Engineer: The target is a HIT domain-containing protein from Paramecium.

Target sequence: MDYFKFGSLIIPGSLVFWNKQYCYCTIPVVKLLPGHVLLIPKRQSLRLQDLDPAEIFDLGLSVKFLTKSLEKYFDCTSSTVNVSSFSNESDGLNHCFIHIIPRKEGDIKKNDDLYGLLENYPNDFIRQFHNTLGLGNAFSDQMRDTLSQEAKKYKEFLQQCLHEEIKLK

Starting minibinder sequence: MRIEIDLSNIDELKDLANEVADVYKKLGVIDDDDDVDFEALAIIAAMLQSDPDNVTFTIDNDRKKKKKQ

Modelled complex:
Amino acid sequence: MDYFKFGSLIIPGSLVFWNKQYCYCTIPVVKLLPGHVLLIPKRQSLRLQDLDPAEIFDLGLSVKFLTKSLEKYFDCTSSTVNVSSFSNESDGLNHCFIHIIPRKEGDIKKNDDLYGLLENYPNDFIRQFHNTLGLGNAFSDQMRDTLSQEAKKYKEFLQQCLHEEIKLK
Amino acid sequence: MRIEIDLSNIDELKDLANEVADVYKKLGVIDDDDDVDFEALAIIAAMLQSDPDNVTFTIDNDRKKKKKQ
Repeated sequence: MDYFKFGSLIIPGSLVFWNKQYCYCTIPVVKLLPGHVLLIPKRQSLRLQDLDPAEIFDLGLSVKFLTKSLEKYFDCTSSTVNVSSFSNESDGLNHCFIHIIPRKEGDIKKNDDLYGLLENYPNDFIRQFHNTLGLGNAFSDQMRDTLSQEAKKYKEFLQQCLHEEIKLK
Repeated sequence: MRIEIDLSNIDELKDLANEVADVYKKLGVIDDDDDVDFEALAIIAAMLQSDPDNVTFTIDNDRKKKKKQ
């Protein structure tokens, strides 16, 4: 059974739809807009710039591919990318990560709200992770199944996108 | 604090992307003989602007859709 570290949290492998040498991408328990995903370095670090060059390169290639692919999936024209880092250790997440959020015209009334939500996101994510996926009941099983079905759809679509890029090579 | 970077205006990141390319070639992360993936390096340059503040930027992968503006 696959599992992935995100700070002190353990992400179930069924939520991970993109798994690279130095990073992975998962469906978040806190979704700010349709298509919102988290790209997470496998090695825990407070700041992105403290990762090795090969790790940062893997993240950059992943951002390029994921934004293009998810924009096609959701019929979007652009993506908001946010790098979330931590200046010092705390009792919080302590694991830098990257938000990828496909954007559409018509979601603009949420721009100022979106940036405020991004600032609070790590604490909101920890709380919701425990409140939804940390329970051993029918509710948490249903939530895990719902998120896993979304991840499966993304994984299948991304495999098609990869196949097309190989053919154009 | 937020820093807004619009990668559709990638010329502003061109010098940083070239610096990252030079470092990555010396470190063997990319091959000296390979075509440089300028978009990926510009994304990396934008991501590395985040010390110590978080960075938010926009990637526009299809310039043809901007014709509505």

All structures and outcomes here are computed predictions, not laboratory measurements.

In the first round, what does I44A/N54D do to the binder?

Analyst: Predicted binding is essentially unchanged, so the starting design stays the template. Binder Ile44, in helix 2, rests on target Ile56, Phe57 and Gly60, whereas alanine only grazes Ile56. New contacts from binder Ala40 and Leu41 may compensate. In the following loop, Asp54 keeps asparagine's hydrogen bond to the backbone of target Ser85.

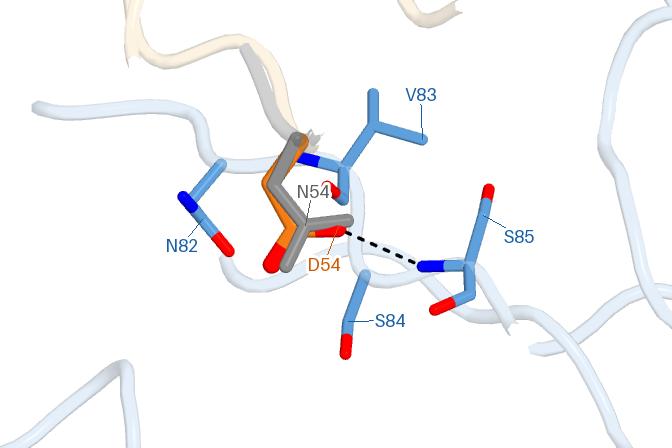
N54D beside target Asn82, Val83, Ser84 and Ser85, with the old side chain gray, the new one orange and target residues blue. Dashes in these pictures mark polar contacts in a single prediction; only those that persist from model to model count as bonds in the text.

Engineer: What about F57W/I59S?

Analyst: Predicted binding is sharply reduced, with no reliable pose. In the template, both positions lie in binder strand 2, pair with a target strand and touch target Val81. Tryptophan may crowd that site, while serine gives up hydrophobic surface.

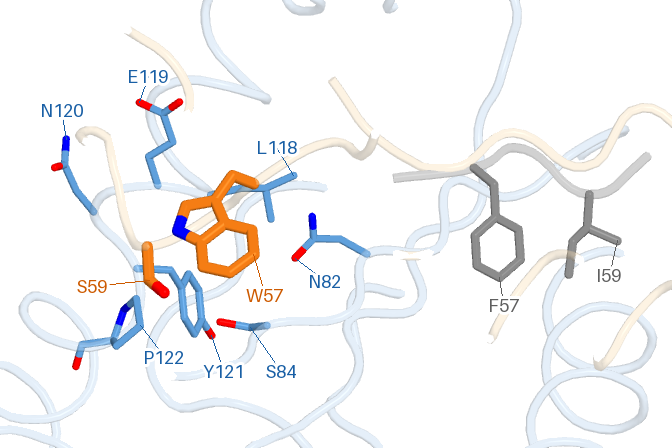
F57W/I59S laid onto the template's pose, with target residues including Asn82, Ser84 and Leu118.

Engineer: And I44L/L48I/D60L?

Analyst: This is predicted to impair binding severely, and the binder cannot be placed with confidence. Binder Ile44 and Leu48 both meet target Ile56 in the template, so shifting their branch points could spoil the fit. Binder Asp60, in strand 2, has little contact to lose, but its role cannot be separated out.

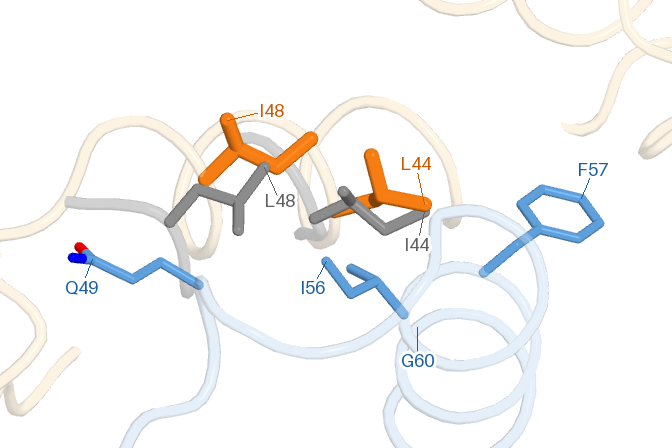
I44L and L48I near target Gln49, Ile56, Phe57 and Gly60.

Engineer: How does D51G/I59L fare?

Analyst: Predicted binding holds about level, and the template stays. Binder Gly51 loses most of aspartate's contact with target Gln49. Leu59 keeps the backbone pairing with target Ser79 and the contact with Val81, and also reaches Thr67, so a similarly sized hydrophobic residue seems acceptable.

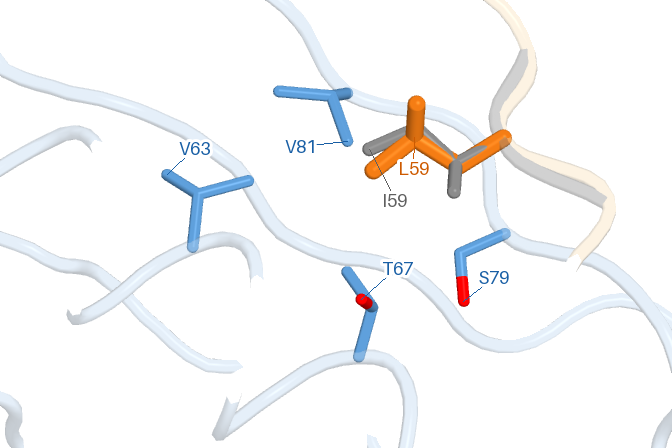
I59L among target Val63, Thr67, Ser79 and Val81.

Engineer: What happens with L48M/S50R/I59F?

Analyst: Predicted binding falls steeply, leaving no trustworthy pose. In the template, binder Leu48 touches target Gln49 and Ile56, Ser50 touches Val83, and Ile59 touches Val81. Arginine and phenylalanine add considerable bulk at these sites, so crowding is plausible.

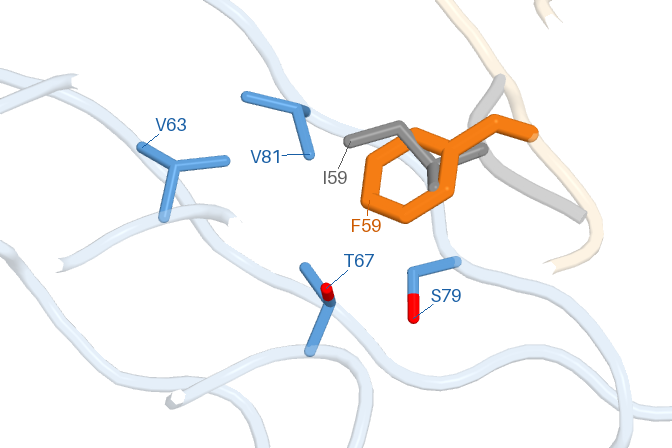
I59F with target Val63, Thr67, Ser79 and Val81.

Engineer: What does V23Y/N61R do?

Analyst: It is predicted to improve binding and becomes the template. Just past strand 2, binder Asn61 hydrogen-bonds to target Thr67 and Glu71. Arginine keeps the Thr67 bond, forms a salt bridge with Glu71 and adds backbone bonds to target Lys64 and Thr77. Its length and charge appear to suit this spot. Binder Tyr23, in helix 1, brushes target Pro53, which valine missed, and may also contribute.

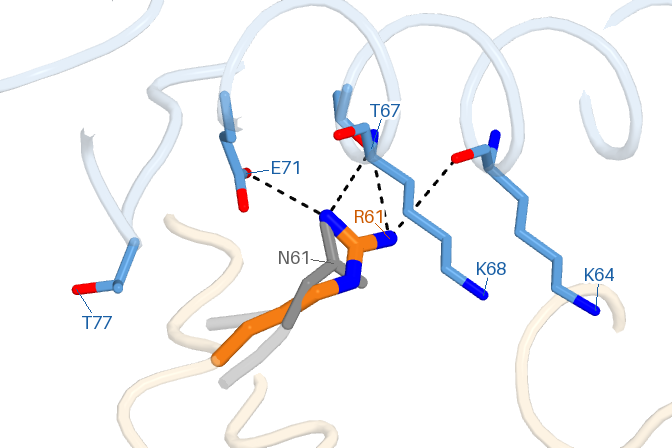
N61R beside target Lys64, Thr67, Lys68, Glu71 and Thr77.

Engineer: And I30V/N54V, both in loops?

Analyst: Predicted binding is reduced, so neither is kept. Binder Val30 still touches target Phe57, but Val54 loses the hydrogen bond to the backbone of target Ser85. Aspartate preserved that bond earlier, which suggests the position prefers a polar side chain.

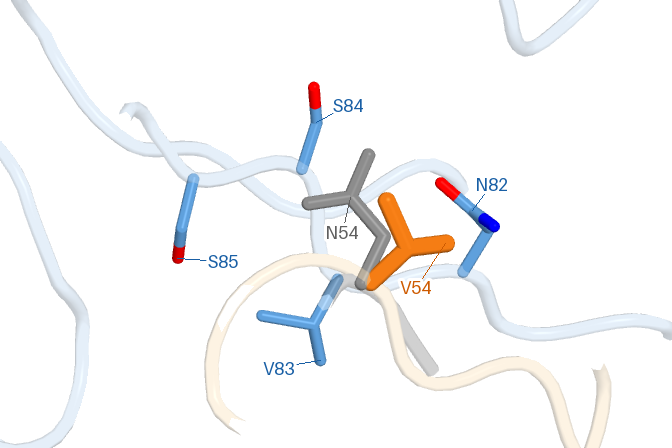
N54V near target Asn82, Val83, Ser84 and Ser85.

Engineer: What comes of Y24W/I44F/F57Y/R61E?

Analyst: A large loss of binding is predicted, without a dependable pose. The first three enlarge binder residues that sit against target Pro53, Phe57, Gly60 or Val81. Glutamate also replaces the salt-bridging arginine with a charge that should repel target Glu71. Any of these could be responsible.

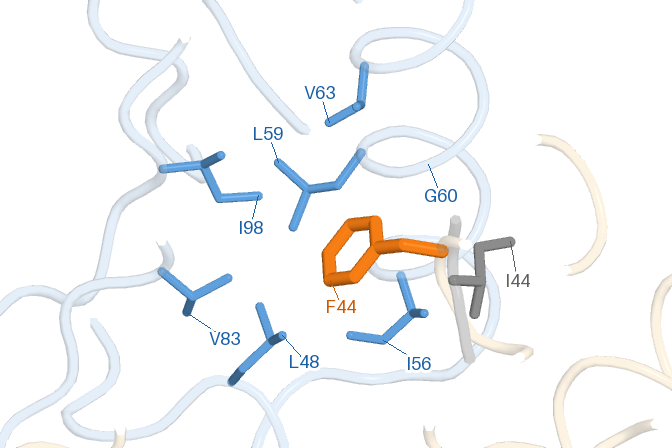
I44F with target residues including Ile56, Leu59, Gly60 and Val63.

Engineer: How about Y23A/V55L?

Analyst: The pair is predicted to impair binding. Binder Ala23 gives up tyrosine's light touch on target Pro53. In strand 2, Leu55 keeps the backbone pairing with target Val83 but no longer nestles against it. Valine's branching favors strands and may fit better here.

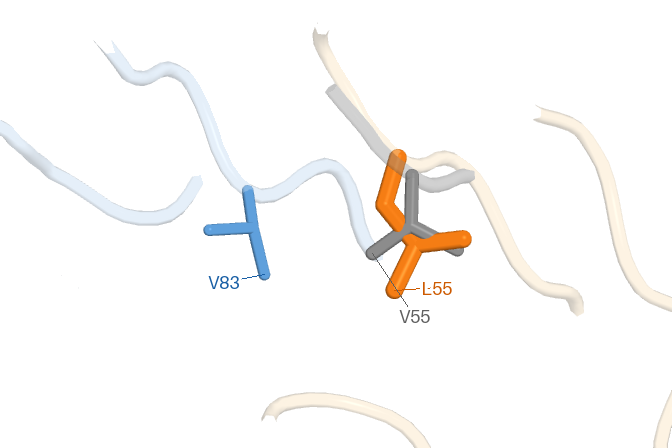
V55L next to target Val83.

Engineer: What is the result of Y24D/D51F/I59V?

Analyst: Predicted binding is greatly reduced. Binder Tyr24 covers target Pro53 and Phe57, while aspartate makes no lasting contact, and binder Ile30 loses Phe57 too. Val59 keeps its backbone pairing but falls short of target Thr67 and Val81. Binder Phe51 gains contact with target Gln49, apparently too little to offset the lost hydrophobic cover.

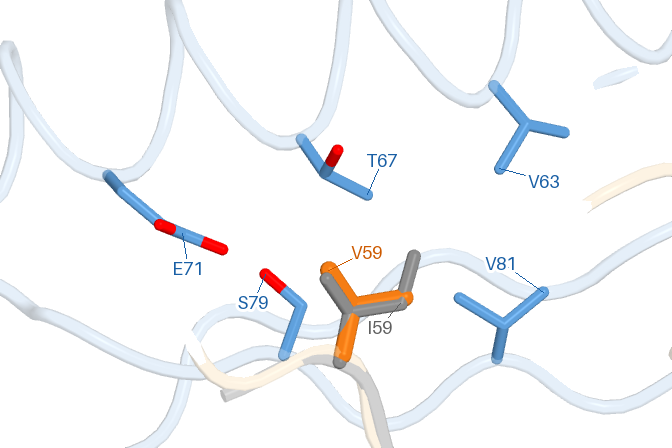
I59V among target Val63, Thr67, Glu71, Ser79 and Val81.

Engineer: And R2L/I43T/M47Y?

Analyst: These are predicted to impair binding heavily, and no pose is convincing. Leucine cannot make binder Arg2's salt bridge with target Asp112. In helix 2, threonine offers target Val63 less hydrophobic surface than Ile43 does. Binder Met47 fits among target Leu48, Leu59, Gly60 and Val83, where a rigid tyrosine ring may not.

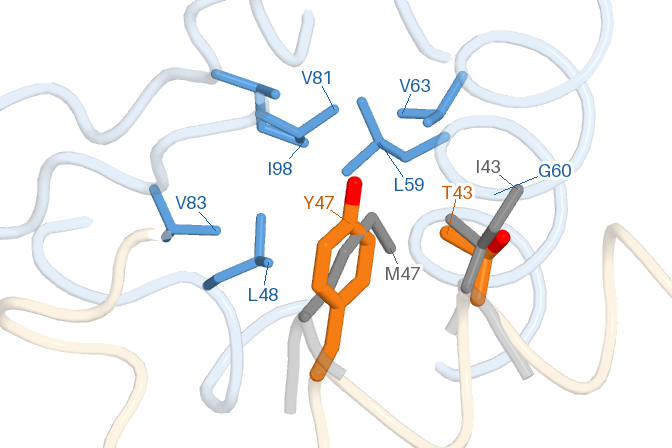
M47Y and I43T with target residues including Leu48, Leu59, Val63 and Val83.

Engineer: What does Y24F/D60Y/K68L bring?

Analyst: Predicted binding is improved, and this becomes the template. Binder Phe24 loses tyrosine's hydrogen bond to the backbone of target Pro53 yet still covers Pro53 and Phe57, so the ring seems to matter more than the hydroxyl. Binder Tyr60 settles on target Ser78, which aspartate only skimmed. Binder position 68, in helix 3, has no steady contact either way. No single replacement can take the credit.

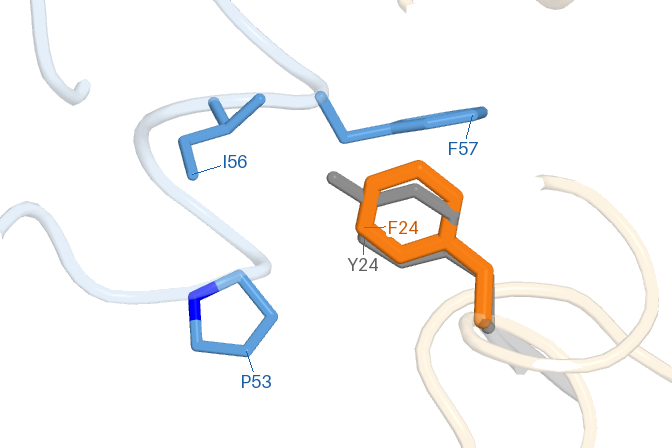
Y24F against target Pro53, Ile56 and Phe57.

Engineer: What about L27A/D32P/D62N/K64S?

Analyst: The set is predicted to improve binding and is carried forward. In helix 1, binder Ala27 touches target Pro53 as leucine did, and the other new residues make no steady target contact. Elsewhere, binder Phe24 reaches target Ile56, and binder Asp51 forms a salt bridge with target Arg47. The smaller residue may let the helix settle differently, though the cause is uncertain.

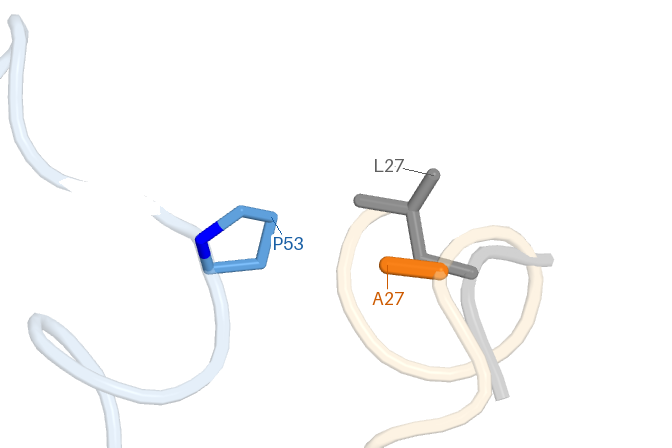
L27A beside target Pro53.

Engineer: How does I5L/F38Y/A46I turn out?

Analyst: Predicted binding improves, making this the template. Binder position 5 is in strand 1, positions 38 and 46 are in helix 2, and none steadily touches the target before or after. Binder Leu41 gains target Phe57, while Met47 loses target Leu48 and Gly60. The contacts do not explain the gain, which might come from packing within the binder.

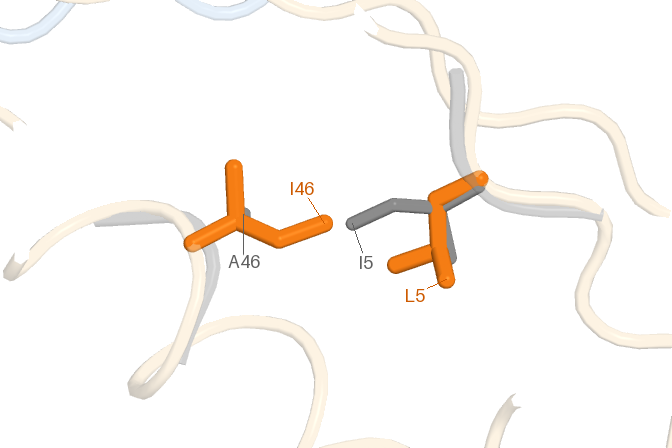
I5L and A46I, with no target residue close enough to draw.

Engineer: And A40E/M47G?

Analyst: Predicted binding drops a long way. Binder Met47 fills a hydrophobic hollow lined by target Leu59, Val83 and Ile98. Glycine leaves it nearly empty and may loosen helix 2. Binder Glu40 makes fuller contact with target Leu61 and Lys64 than alanine does, but that does not rescue the pair.

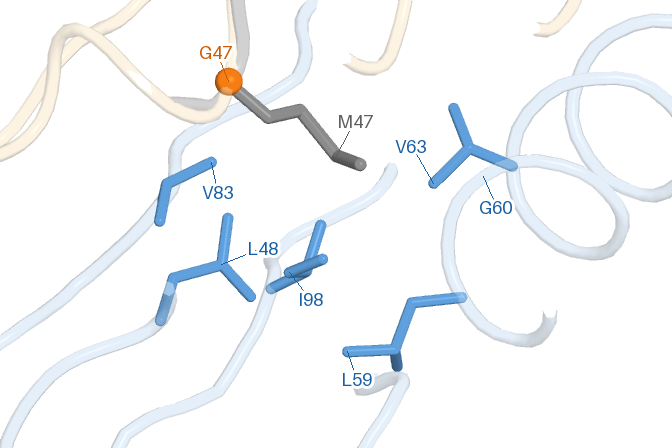
M47G with target Leu48, Leu59, Gly60, Val63, Val83 and Ile98.

Engineer: What follows from Y23L/A27D/L48I?

Analyst: Binding is predicted to be weaker. Binder Leu23 and Asp27 both still touch target Pro53, though aspartate puts a charge against its nonpolar ring. Binder Ile48 keeps leucine's contacts with target Gln49 and Ile56 but loses the backbone hydrogen bond to Gln49. Binder Ser50 loses its bond there too, suggesting that the end of helix 2 is disturbed.

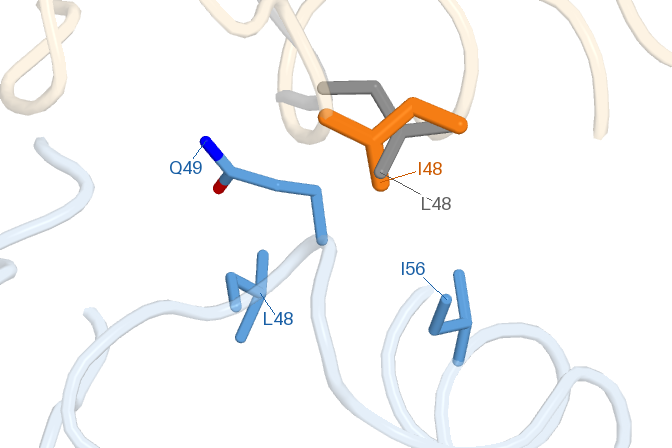
L48I near target Leu48, Gln49 and Ile56.

Engineer: What about I43A/F57Y/T58G?

Analyst: This is predicted to impair binding severely. Binder Ala43 loses isoleucine's hold on target Val63 and Lys64. Tyr57 keeps phenylalanine's contacts with target Val81, though its hydroxyl may be awkward to accommodate. Binder position 58 has little target contact either way, but glycine could make strand 2 too flexible.

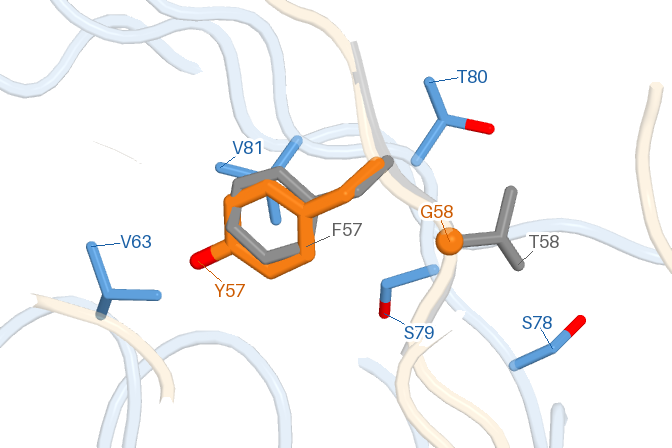
F57Y and T58G with target Val63, Ser78, Ser79, Thr80 and Val81.

Engineer: And I44V/Q49Y/V55Y/K66R?

Analyst: Predicted binding is reduced. Binder Val44 keeps target Phe57 but loses Gly60. Tyr55, like leucine before it, retains the strand pairing without valine's packing against target Val83. Binder Tyr49 drops glutamine's faint contact with target Gln49, and binder position 66 stays clear of the target.

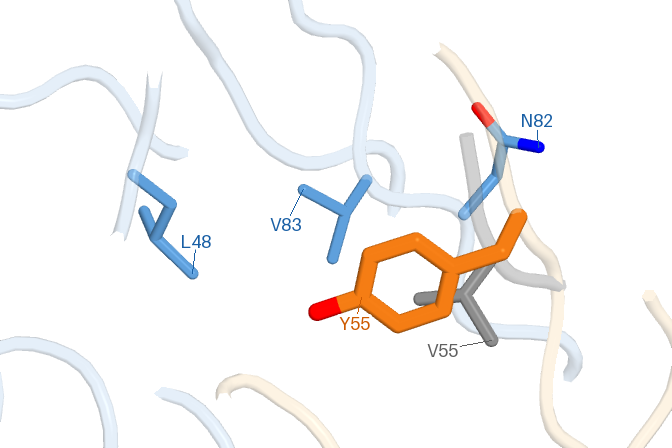
V55Y near target Leu48, Asn82 and Val83.

Engineer: What does A27G/I43Q/S50T do?

Analyst: It is predicted to impair binding, so the template stays. Binder Gly27 hardly reaches target Pro53, and Gln43 keeps target Lys64 but loses the hydrophobic Val63. Binder Thr50 loses both serine's hydrogen bond to target Gln49 and its contact with Val83, perhaps because the extra methyl fits poorly.

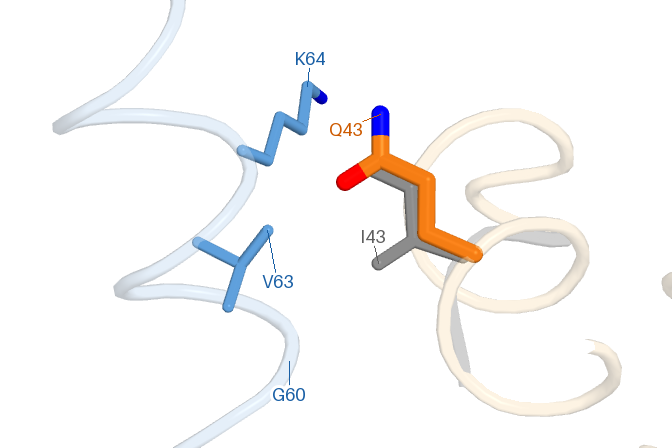
I43Q beside target Gly60, Val63 and Lys64.

Engineer: Which design is best overall?

Analyst: The template that combines V23Y/N61R, Y24F/D60Y/K68L, L27A/D32P/D62N/K64S and I5L/F38Y/A46I. Its predicted binding is far better than the starting design's, and its interface is modelled with confidence.

Final sequence: MRIELDLSNIDELKDLANEVADYFKKAGVIDPDDDVDYEALAIIAIMLQSDPDNVTFTIYRNRSKKKLQ

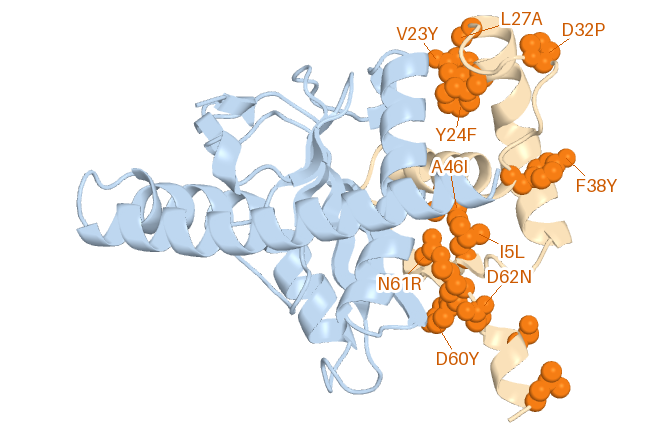
The whole final complex, with the target pale blue, the binder pale orange and side chains that differ from the start as orange spheres.

Engineer: What does this target want from a binder?

Analyst: The predictions favor a paired strand beside broad hydrophobic cover, though every round combines replacements, so individual preferences are inferences. Binder Val55, Phe57 and Ile59 pair with target Val83, Val81 and Ser79, and leucine appears tolerated at 59. Flexible Met47 fills the hollow by target Leu59, Val83 and Ile98, while Ile43 covers target Val63. Aromatic Phe24 and small Ala27 meet target Pro53, and binder Phe24, Ile30 and Ile44 cover target Phe57.

Around that core, the predictions favor binder Arg61 facing target Glu71, Arg2 facing Asp112, and acidic residues facing Lys64 and Arg47. They also favor Leu48 and Ser50 by target Gln49, and asparagine or aspartate at binder position 54 by Ser85. They argue against larger residues at binder positions 55 and 57, small or polar ones at 43, glycine or tyrosine at 47, and negative charge at 24, 27 or 61.